# Substitutions in a minibinder against spermidine N(1)-acetyltransferase

The target was spermidine N(1)-acetyltransferase from Actinomycetes.

Target sequence: MIAPEARGKGLATEATSLTLRWAFEYAALRMVWLKVLEANTAGMTAYQKAGFQDAGRLRQSGYWLGRPCDEILMDVIADDFLTTTKPA

Starting binder sequence: SQLRLPFGGMHMYLPGSRSSRRALKSMLRFHEDYLRENAGSLSADSRRGIEDQIDSLRRMIADVPEYDDDQ

Folding the sequences together gives this model.
Amino acid sequence: MIAPEARGKGLATEATSLTLRWAFEYAALRMVWLKVLEANTAGMTAYQKAGFQDAGRLRQSGYWLGRPCDEILMDVIADDFLTTTKPA
Amino acid sequence: SQLRLPFGGMHMYLPGSRSSRRALKSMLRFHEDYLRENAGSLSADSRRGIEDQIDSLRRMIADVPEYDDDQ
């Protein structure tokens, strides 16, 4: 089971950012996207800090505490990632 | 083709000729090199987070069918 959104946002943000660096700087991919439960506020915050933006909603596609929950689609594109000034 | 990663459920589109197994191995090496190059400047929490991702990548690579390289 992989649930990085259940952990503190500092850990998820740095590891997520490293994966995005590989995707855009090394592999030259055009975009990365993910799904996160709407109820997972910490996960959404961590992904936003890594550069992801809202890209849509899948209604009742997941579960939270035994009840249906929406999933938020988030994405990041290479142009936005590569034009952001980075401390390196 | 689309690669789904275990950490965070991230998805990305690979160029049509690049295999998922090769992309995962490249990503694994990238994370390993980063950890090695920054060992003295990473906090314990950051190091653990990157190590967890490395472990996940290794598990994904081991779980890919052994015949992917033959196709």
């Amino acid at each position: 089971m992989i649930a990085p959104e259940a952990r503190g946002k500092g850990l998820a943000t740095e590891a997520t950012s490293l994966t995005l660096r590989w995707a855009f700087e090394y592999a030259a991919l055009r975009m990365v996207w993910l799904k996160v439960l709407e109820a997972n506020t910490a996960g959404m915050t961590a992904y936003q800090k890594a550069g992801f933006q809202d890209a849509g909603r899948l209604r009742q596609s997941g579960y939270w505490l035994g009840r249906p929950c929406d999933e938020i689609l988030m994405d990041v594109i290479a142009d936005d990632f590569l034009t952001t000034t980075k401390p390196a | 083709s689309q690669l789904r990663l275990p950490f965070g459920g991230m998805h990305m589109y690979l160029p049509g000729s690049r295999s998922s197994r090769r992309a995962l191995k490249s990503m694994l090496r990238f994370h390993e090199d980063y950890l090695r190059e920054n060992a003295g400047s990473l906090s314990a929490d950051s190091r653990r987070g990157i190590e967890d991702q490395i472990d996940s990548l290794r598990r994904m690579i081991a779980d890919v069918p052994e015949y992917d390289d033959d196709q």

All structures and binding effects described here were predicted by computation, not measured in a laboratory.

## The second strand, adjoining loop and helices

With valine in place of binder Ser17, the interaction was predicted to be essentially undisturbed, and the starting design remained the current lead. Unlike serine, this loop valine packed against target Trp22 and Leu29. However, the pose shifted and binder Met12 and Ala23 lost contact with target Trp22, possibly offsetting the gain.

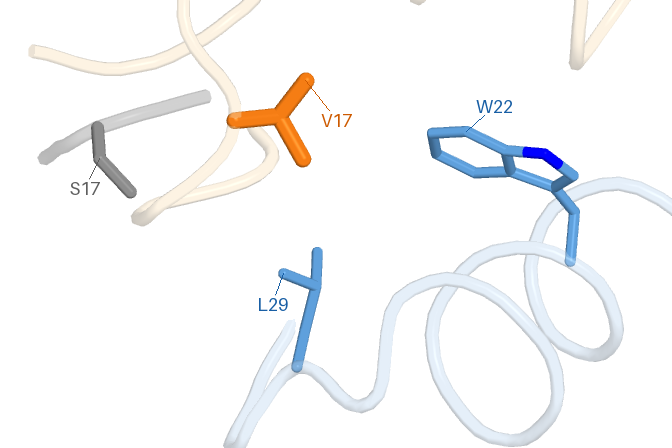
Valine (orange) in place of binder Ser17 (gray, overlaid on the new pose), with target Trp22 and Leu29 (blue). The close-ups each come from a single predicted structure, whose polar contacts are dashed; the text goes by what most predictions agree on, which may be fewer bonds.

Predicted binding with glutamine in place of binder Tyr13 and phenylalanine in place of Leu42 remained comparable. Strand position 13 lost its packing against target Met31, while loop position 42 made fuller contact with target Glu14. Neither substitution was retained.

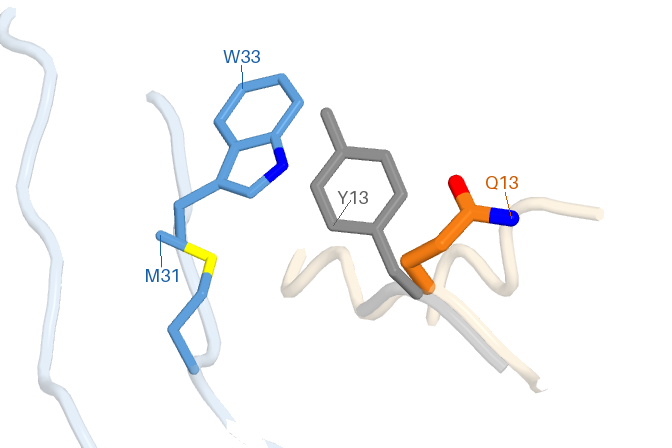
Glutamine in place of binder Tyr13, with target Met31 and Trp33.

Introducing methionine, aspartate, isoleucine and tryptophan in place of binder Ala23, Met27, Ser46 and Gln53, respectively, sharply lowered predicted binding. Of these helical residues, the first two had packed against target Trp22, and the others had hydrogen-bonded to target Glu14 and Thr19. The mutant could not be placed reliably, leaving the cause unresolved.

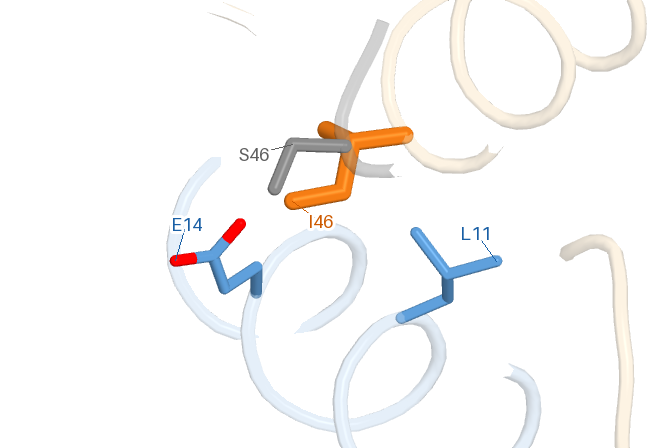
Isoleucine in place of binder Ser46, with target Leu11 and Glu14.

A mutant with aspartate, arginine, methionine and valine in place of binder His11, Tyr13, Leu14 and Ile50, respectively, was predicted to be affinity-reducing. The first three positions kept or extended their contacts, whereas the shorter helical Val50 only grazed target Leu18. Lost packing or altered strand charges may have contributed.

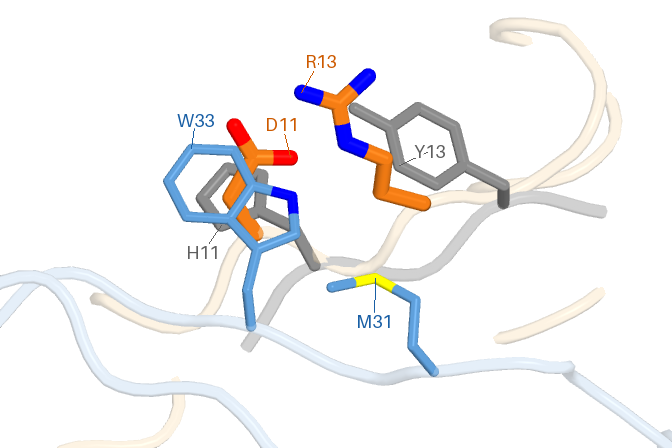
Aspartate and arginine in place of binder His11 and Tyr13, with target Met31 and Trp33.

Carrying histidine in place of Ser46 and tryptophan in place of Ile50, the binder formed a far weaker modelled interaction than the current lead. The original second-helix residues had hydrogen-bonded to target Glu14 and packed against target Leu18. No dependable pose emerged, perhaps because the larger rings crowded the target helix.

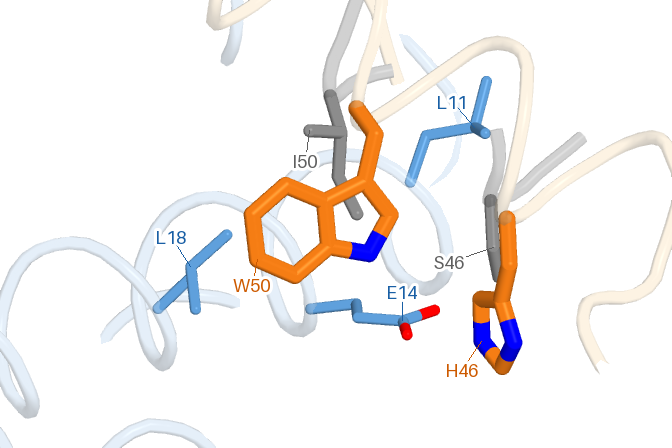
Histidine and tryptophan in place of binder Ser46 and Ile50, overlaid on the earlier pose, with target Leu11, Glu14 and Leu18.

Owing to glycine in place of binder Met12, the predicted interaction was undermined. Methionine had reached from the second strand to target Trp22, Leu29 and Val32. Glycine has no side chain to cover this hydrophobic patch, and new contacts from binder Leu3, Leu5 and Phe7 apparently did not compensate.

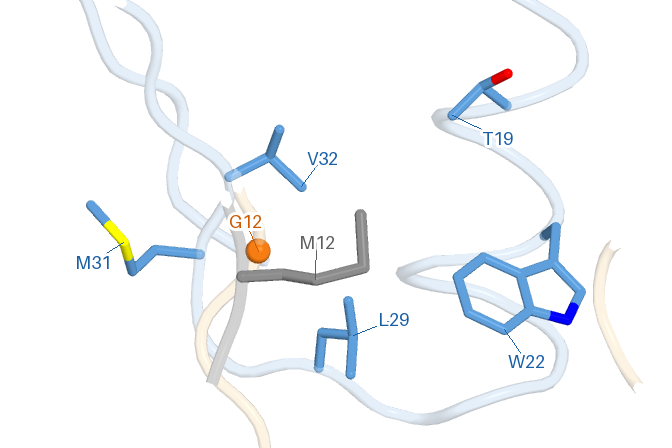
Glycine in place of binder Met12, with target Trp22, Leu29, Met31 and Val32.

Computed binding with isoleucine in place of binder His11 and threonine in place of Met27 deteriorated severely. His11 had paired its backbone with target Trp33, and Met27 had rested against target Trp22. A short, branched threonine might suit that helical site poorly, but the pose was too uncertain to implicate either substitution.

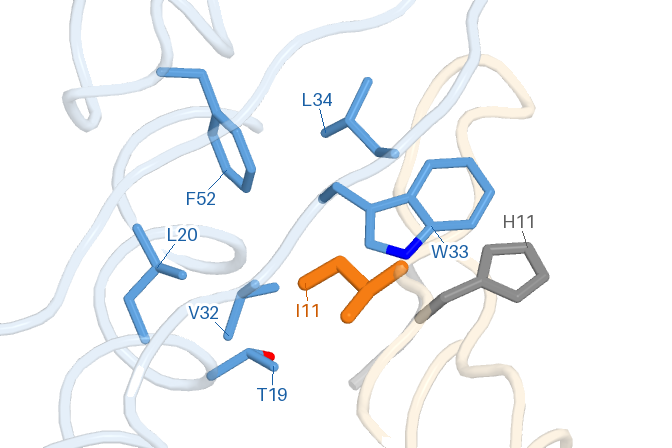
Isoleucine in place of binder His11, with target Val32, Trp33 and Leu34.

Introducing glutamate, asparagine, histidine and serine in place of binder His11, Ser46, Gln53 and Pro65, respectively, left predicted binding intact. The backbone at position 11 paired with target Lys35 instead of Trp33, and His53 preserved the hydrogen bond to target Thr19. Asn46 touched target Glu14 without the former hydrogen bond, and position 65 stayed out of steady contact. The starting design was still the current lead.

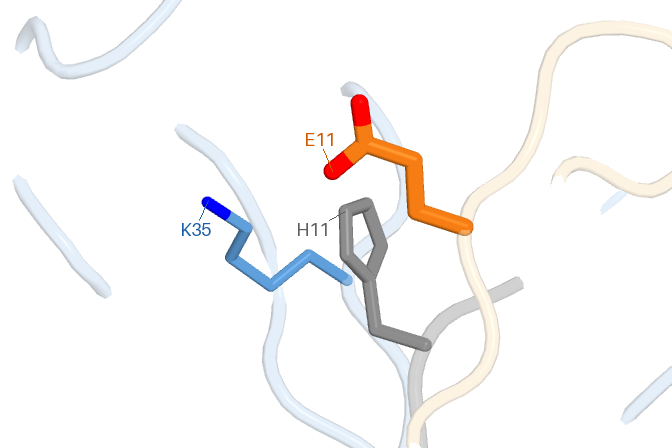
Glutamate in place of binder His11, with target Lys35 and the old binder overlaid on the new pose.

## The strand pair and the surface around target Trp22

The combination of isoleucine, alanine, isoleucine and glutamate in place of binder Phe7, Met10, His11 and Asp63, respectively, was predicted to be strongly affinity-enhancing and became the current lead. The pose shifted: where Phe7 had only brushed target Thr19, Ile7 packed against target Ala15 and Thr16 and made a backbone hydrogen bond to target Tyr47. Position 10 moved from target Thr19, Val32, Leu34 and Phe52 to Val36 and Tyr47. The backbone of binder Ile11 paired with target Lys35, while binder Glu63 made no lasting contact. Smaller residues at 7 and 10 may have let the strands settle into a better register, although no substitution was tested alone.

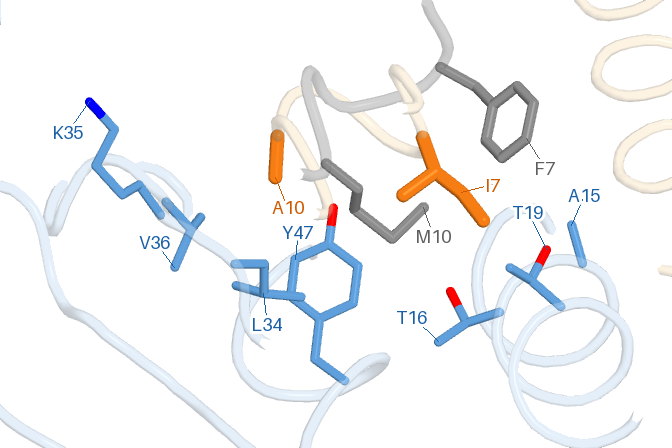
Alanine and isoleucine in place of binder Met10 and Phe7, with target Ala15, Thr16, Val36 and Tyr47 and the old binder overlaid on the new pose.

Carrying methionine in place of Tyr13 and aspartate in place of Phe30, the binder was predicted to interact far more weakly than the current lead, and its placement was uncertain. Tyr13 had paired with target Trp33 and packed against it and Lys35, while Phe30 had covered target Arg21 and Trp22. Losing both aromatic surfaces while adding a charge was a plausible cause.

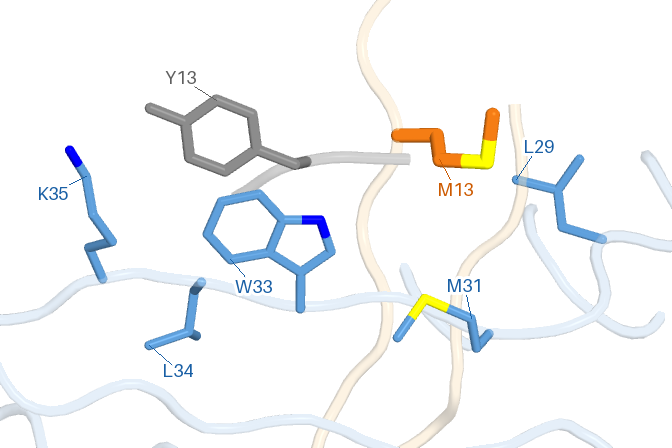
Methionine in place of binder Tyr13, overlaid on the earlier pose, with target Met31, Trp33 and Lys35.

With valine in place of binder Ser17, now in the shifted pose, the predicted interaction was reinforced, and this mutant became the current lead. Serine had contacted only target Leu29, whereas nonpolar valine also reached target Trp22. The same substitution had been neutral in the starting design, suggesting that its benefit depended on how the neighbouring strands sat.

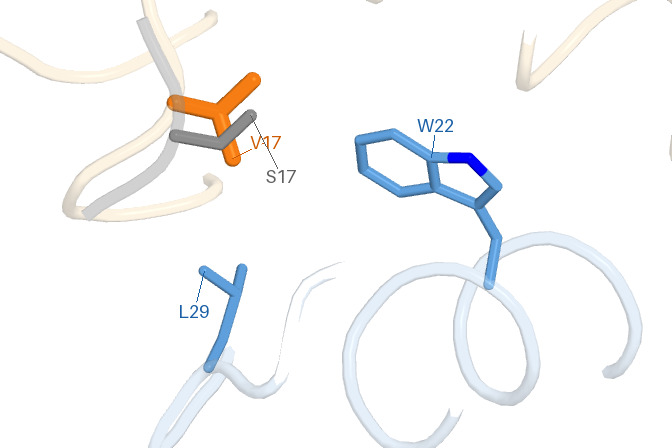
Valine in place of binder Ser17, with target Trp22 and Leu29.

## The helical face and the strand edge

Modelled binding with arginine in place of binder Ala39 remained comparable, and alanine was kept. Neither residue made persistent contact with the target from this loop.

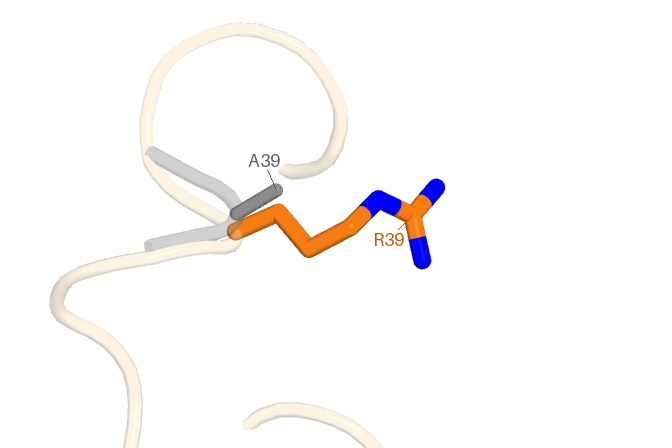
Arginine in place of binder Ala39, with no target residue near enough to draw.

Introducing leucine in place of binder Phe30 and glutamine in place of Gly49 left predicted binding about the same. Leu30 kept target Trp22 and exchanged target Arg21 for Tyr26. Where glycine had made little contact, Gln49 packed against target Leu11 and Ala12 and hydrogen-bonded to the backbone of target Leu11, Thr13 and Glu14. These additions brought no net benefit, and neither substitution was kept.

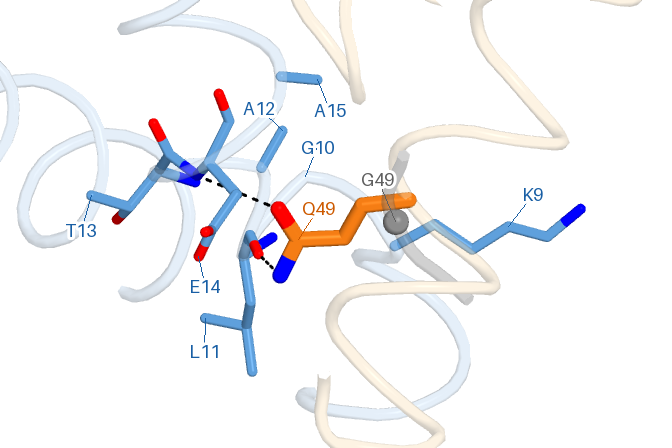
Glutamine in place of binder Gly49, with target Leu11, Ala12, Thr13 and Glu14.

Threonine in place of binder Ser26 was computed to be affinity-neutral and was not adopted. Packing from this helical position moved from target Trp22 to Tyr26, but the hydrogen bond to Trp22 survived, presumably because both side chains carry a hydroxyl.

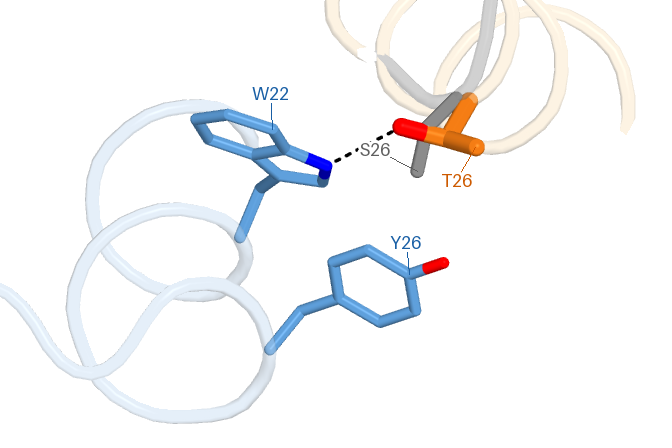
Threonine in place of binder Ser26, with target Trp22 and Tyr26.

Carrying leucine in place of Ile11, the binder matched the current lead in predicted affinity, and isoleucine stayed. Both residues bonded backbone to backbone with target Lys35, a contact probably indifferent to this change in branching.

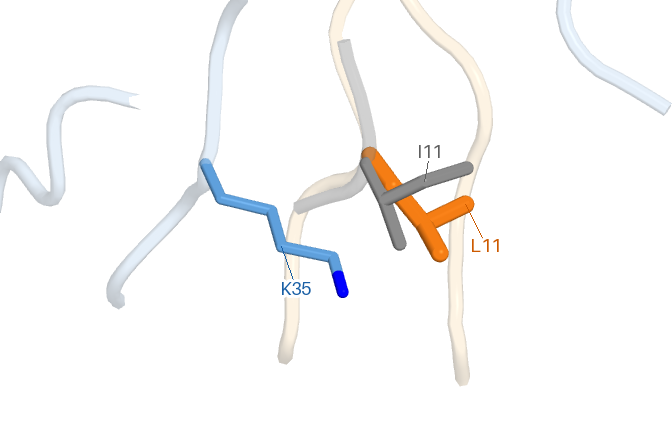
Leucine in place of binder Ile11, with target Lys35.

Owing to valine in place of both binder Ile50 and Ser56, the modelled interaction was reinforced, and the mutant became the current lead. Val50 kept target Leu18 but lost target Glu14, while position 56, on the same helix, had no stable contact before or after. The contacts did not explain the gain, and Val50 had earlier appeared in a mutant predicted to bind less well.

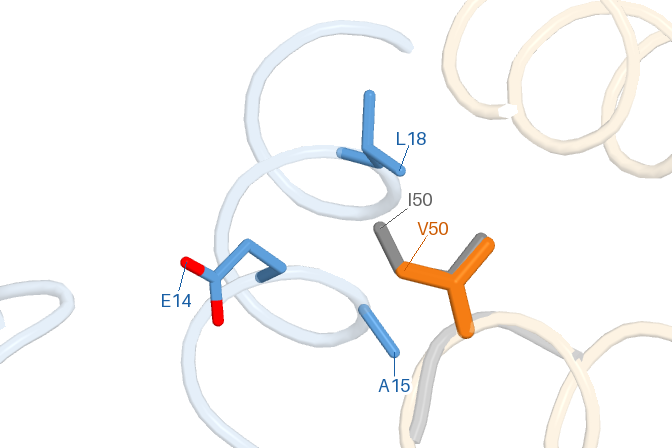
Valine in place of binder Ile50, with target Glu14, Ala15 and Leu18.

## The first strand and its neighbours

Predicted binding with tyrosine in place of binder Ile7 and arginine in place of Gly9 deteriorated. Position 7 left target Ala15, Thr16 and Tyr47 for Leu11, Ala12 and Asn40, while Arg9 made only glancing contacts. Binder Gly8 also lost its backbone hydrogen bond to target Tyr47, suggesting that the added bulk displaced the turn.

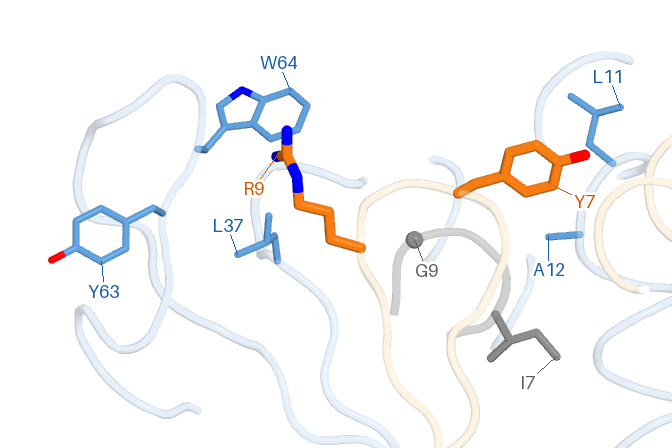
Tyrosine and arginine in place of binder Ile7 and Gly9, with target Leu11, Ala12, Leu37, Tyr63 and Trp64 and the old binder overlaid on the new pose.

Introducing serine, leucine, valine and leucine in place of binder Leu5, Met12, Asp45 and Arg59, respectively, greatly lowered predicted binding. Leu12 retained methionine's partners and added target Leu34, Val45 still met target Leu11, and position 59 lost only a marginal contact. Small, polar Ser5 gave up the first strand's packing against target Thr19, a plausible cause that was not isolated.

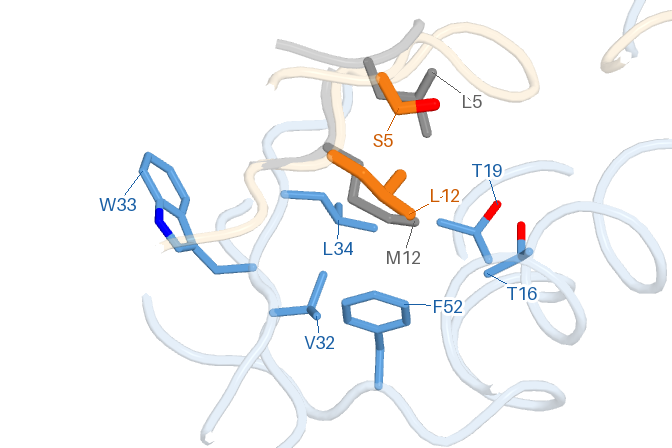
Leucine and serine in place of binder Met12 and Leu5, with target Thr19, Val32, Leu34 and Phe52.

## The complete interface

The best design carried Ile7, Ala10, Ile11, Val17, Val50, Val56 and Glu63. Its interface was modelled with confidence, and its predicted binding was far better than that of the starting design.

Final binder sequence: SQLRLPIGGAIMYLPGVRSSRRALKSMLRFHEDYLRENAGSLSADSRRGVEDQIDVLRRMIAEVPEYDDDQ

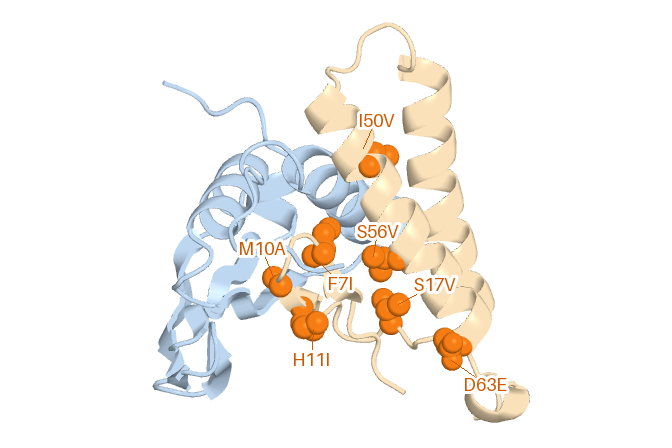
The final complex, with the target pale blue, the binder pale orange and side chains differing from the start as orange spheres.

The predictions favored a binder strand whose backbone at positions 11 and 13 paired with target Lys35 and Trp33, with isoleucine or leucine at 11 and a substantial hydrophobic side chain at 12 against target Thr19, Val32 and Phe52. Alongside it, aliphatic binder Leu5 and Ile7 covered target Thr19, Ala15 and Thr16, and small residues at 8 to 10 brought the backbone close to target Tyr47.

They also favored nonpolar packing around target Trp22 from binder Leu14, Val17, Ala23, Met27 and Phe30, together with a hydroxyl at 26. On the second helix, a small polar residue at 46 suited target Glu14, and an aliphatic one at 50 suited target Leu18.

The predictions disfavored removing the side chain at binder position 12. On evidence from combined substitutions only, they also argued against charges at 27 and 30, short polar residues at 5 and 27, large rings at 46 and 50, and added bulk at 7 and 9.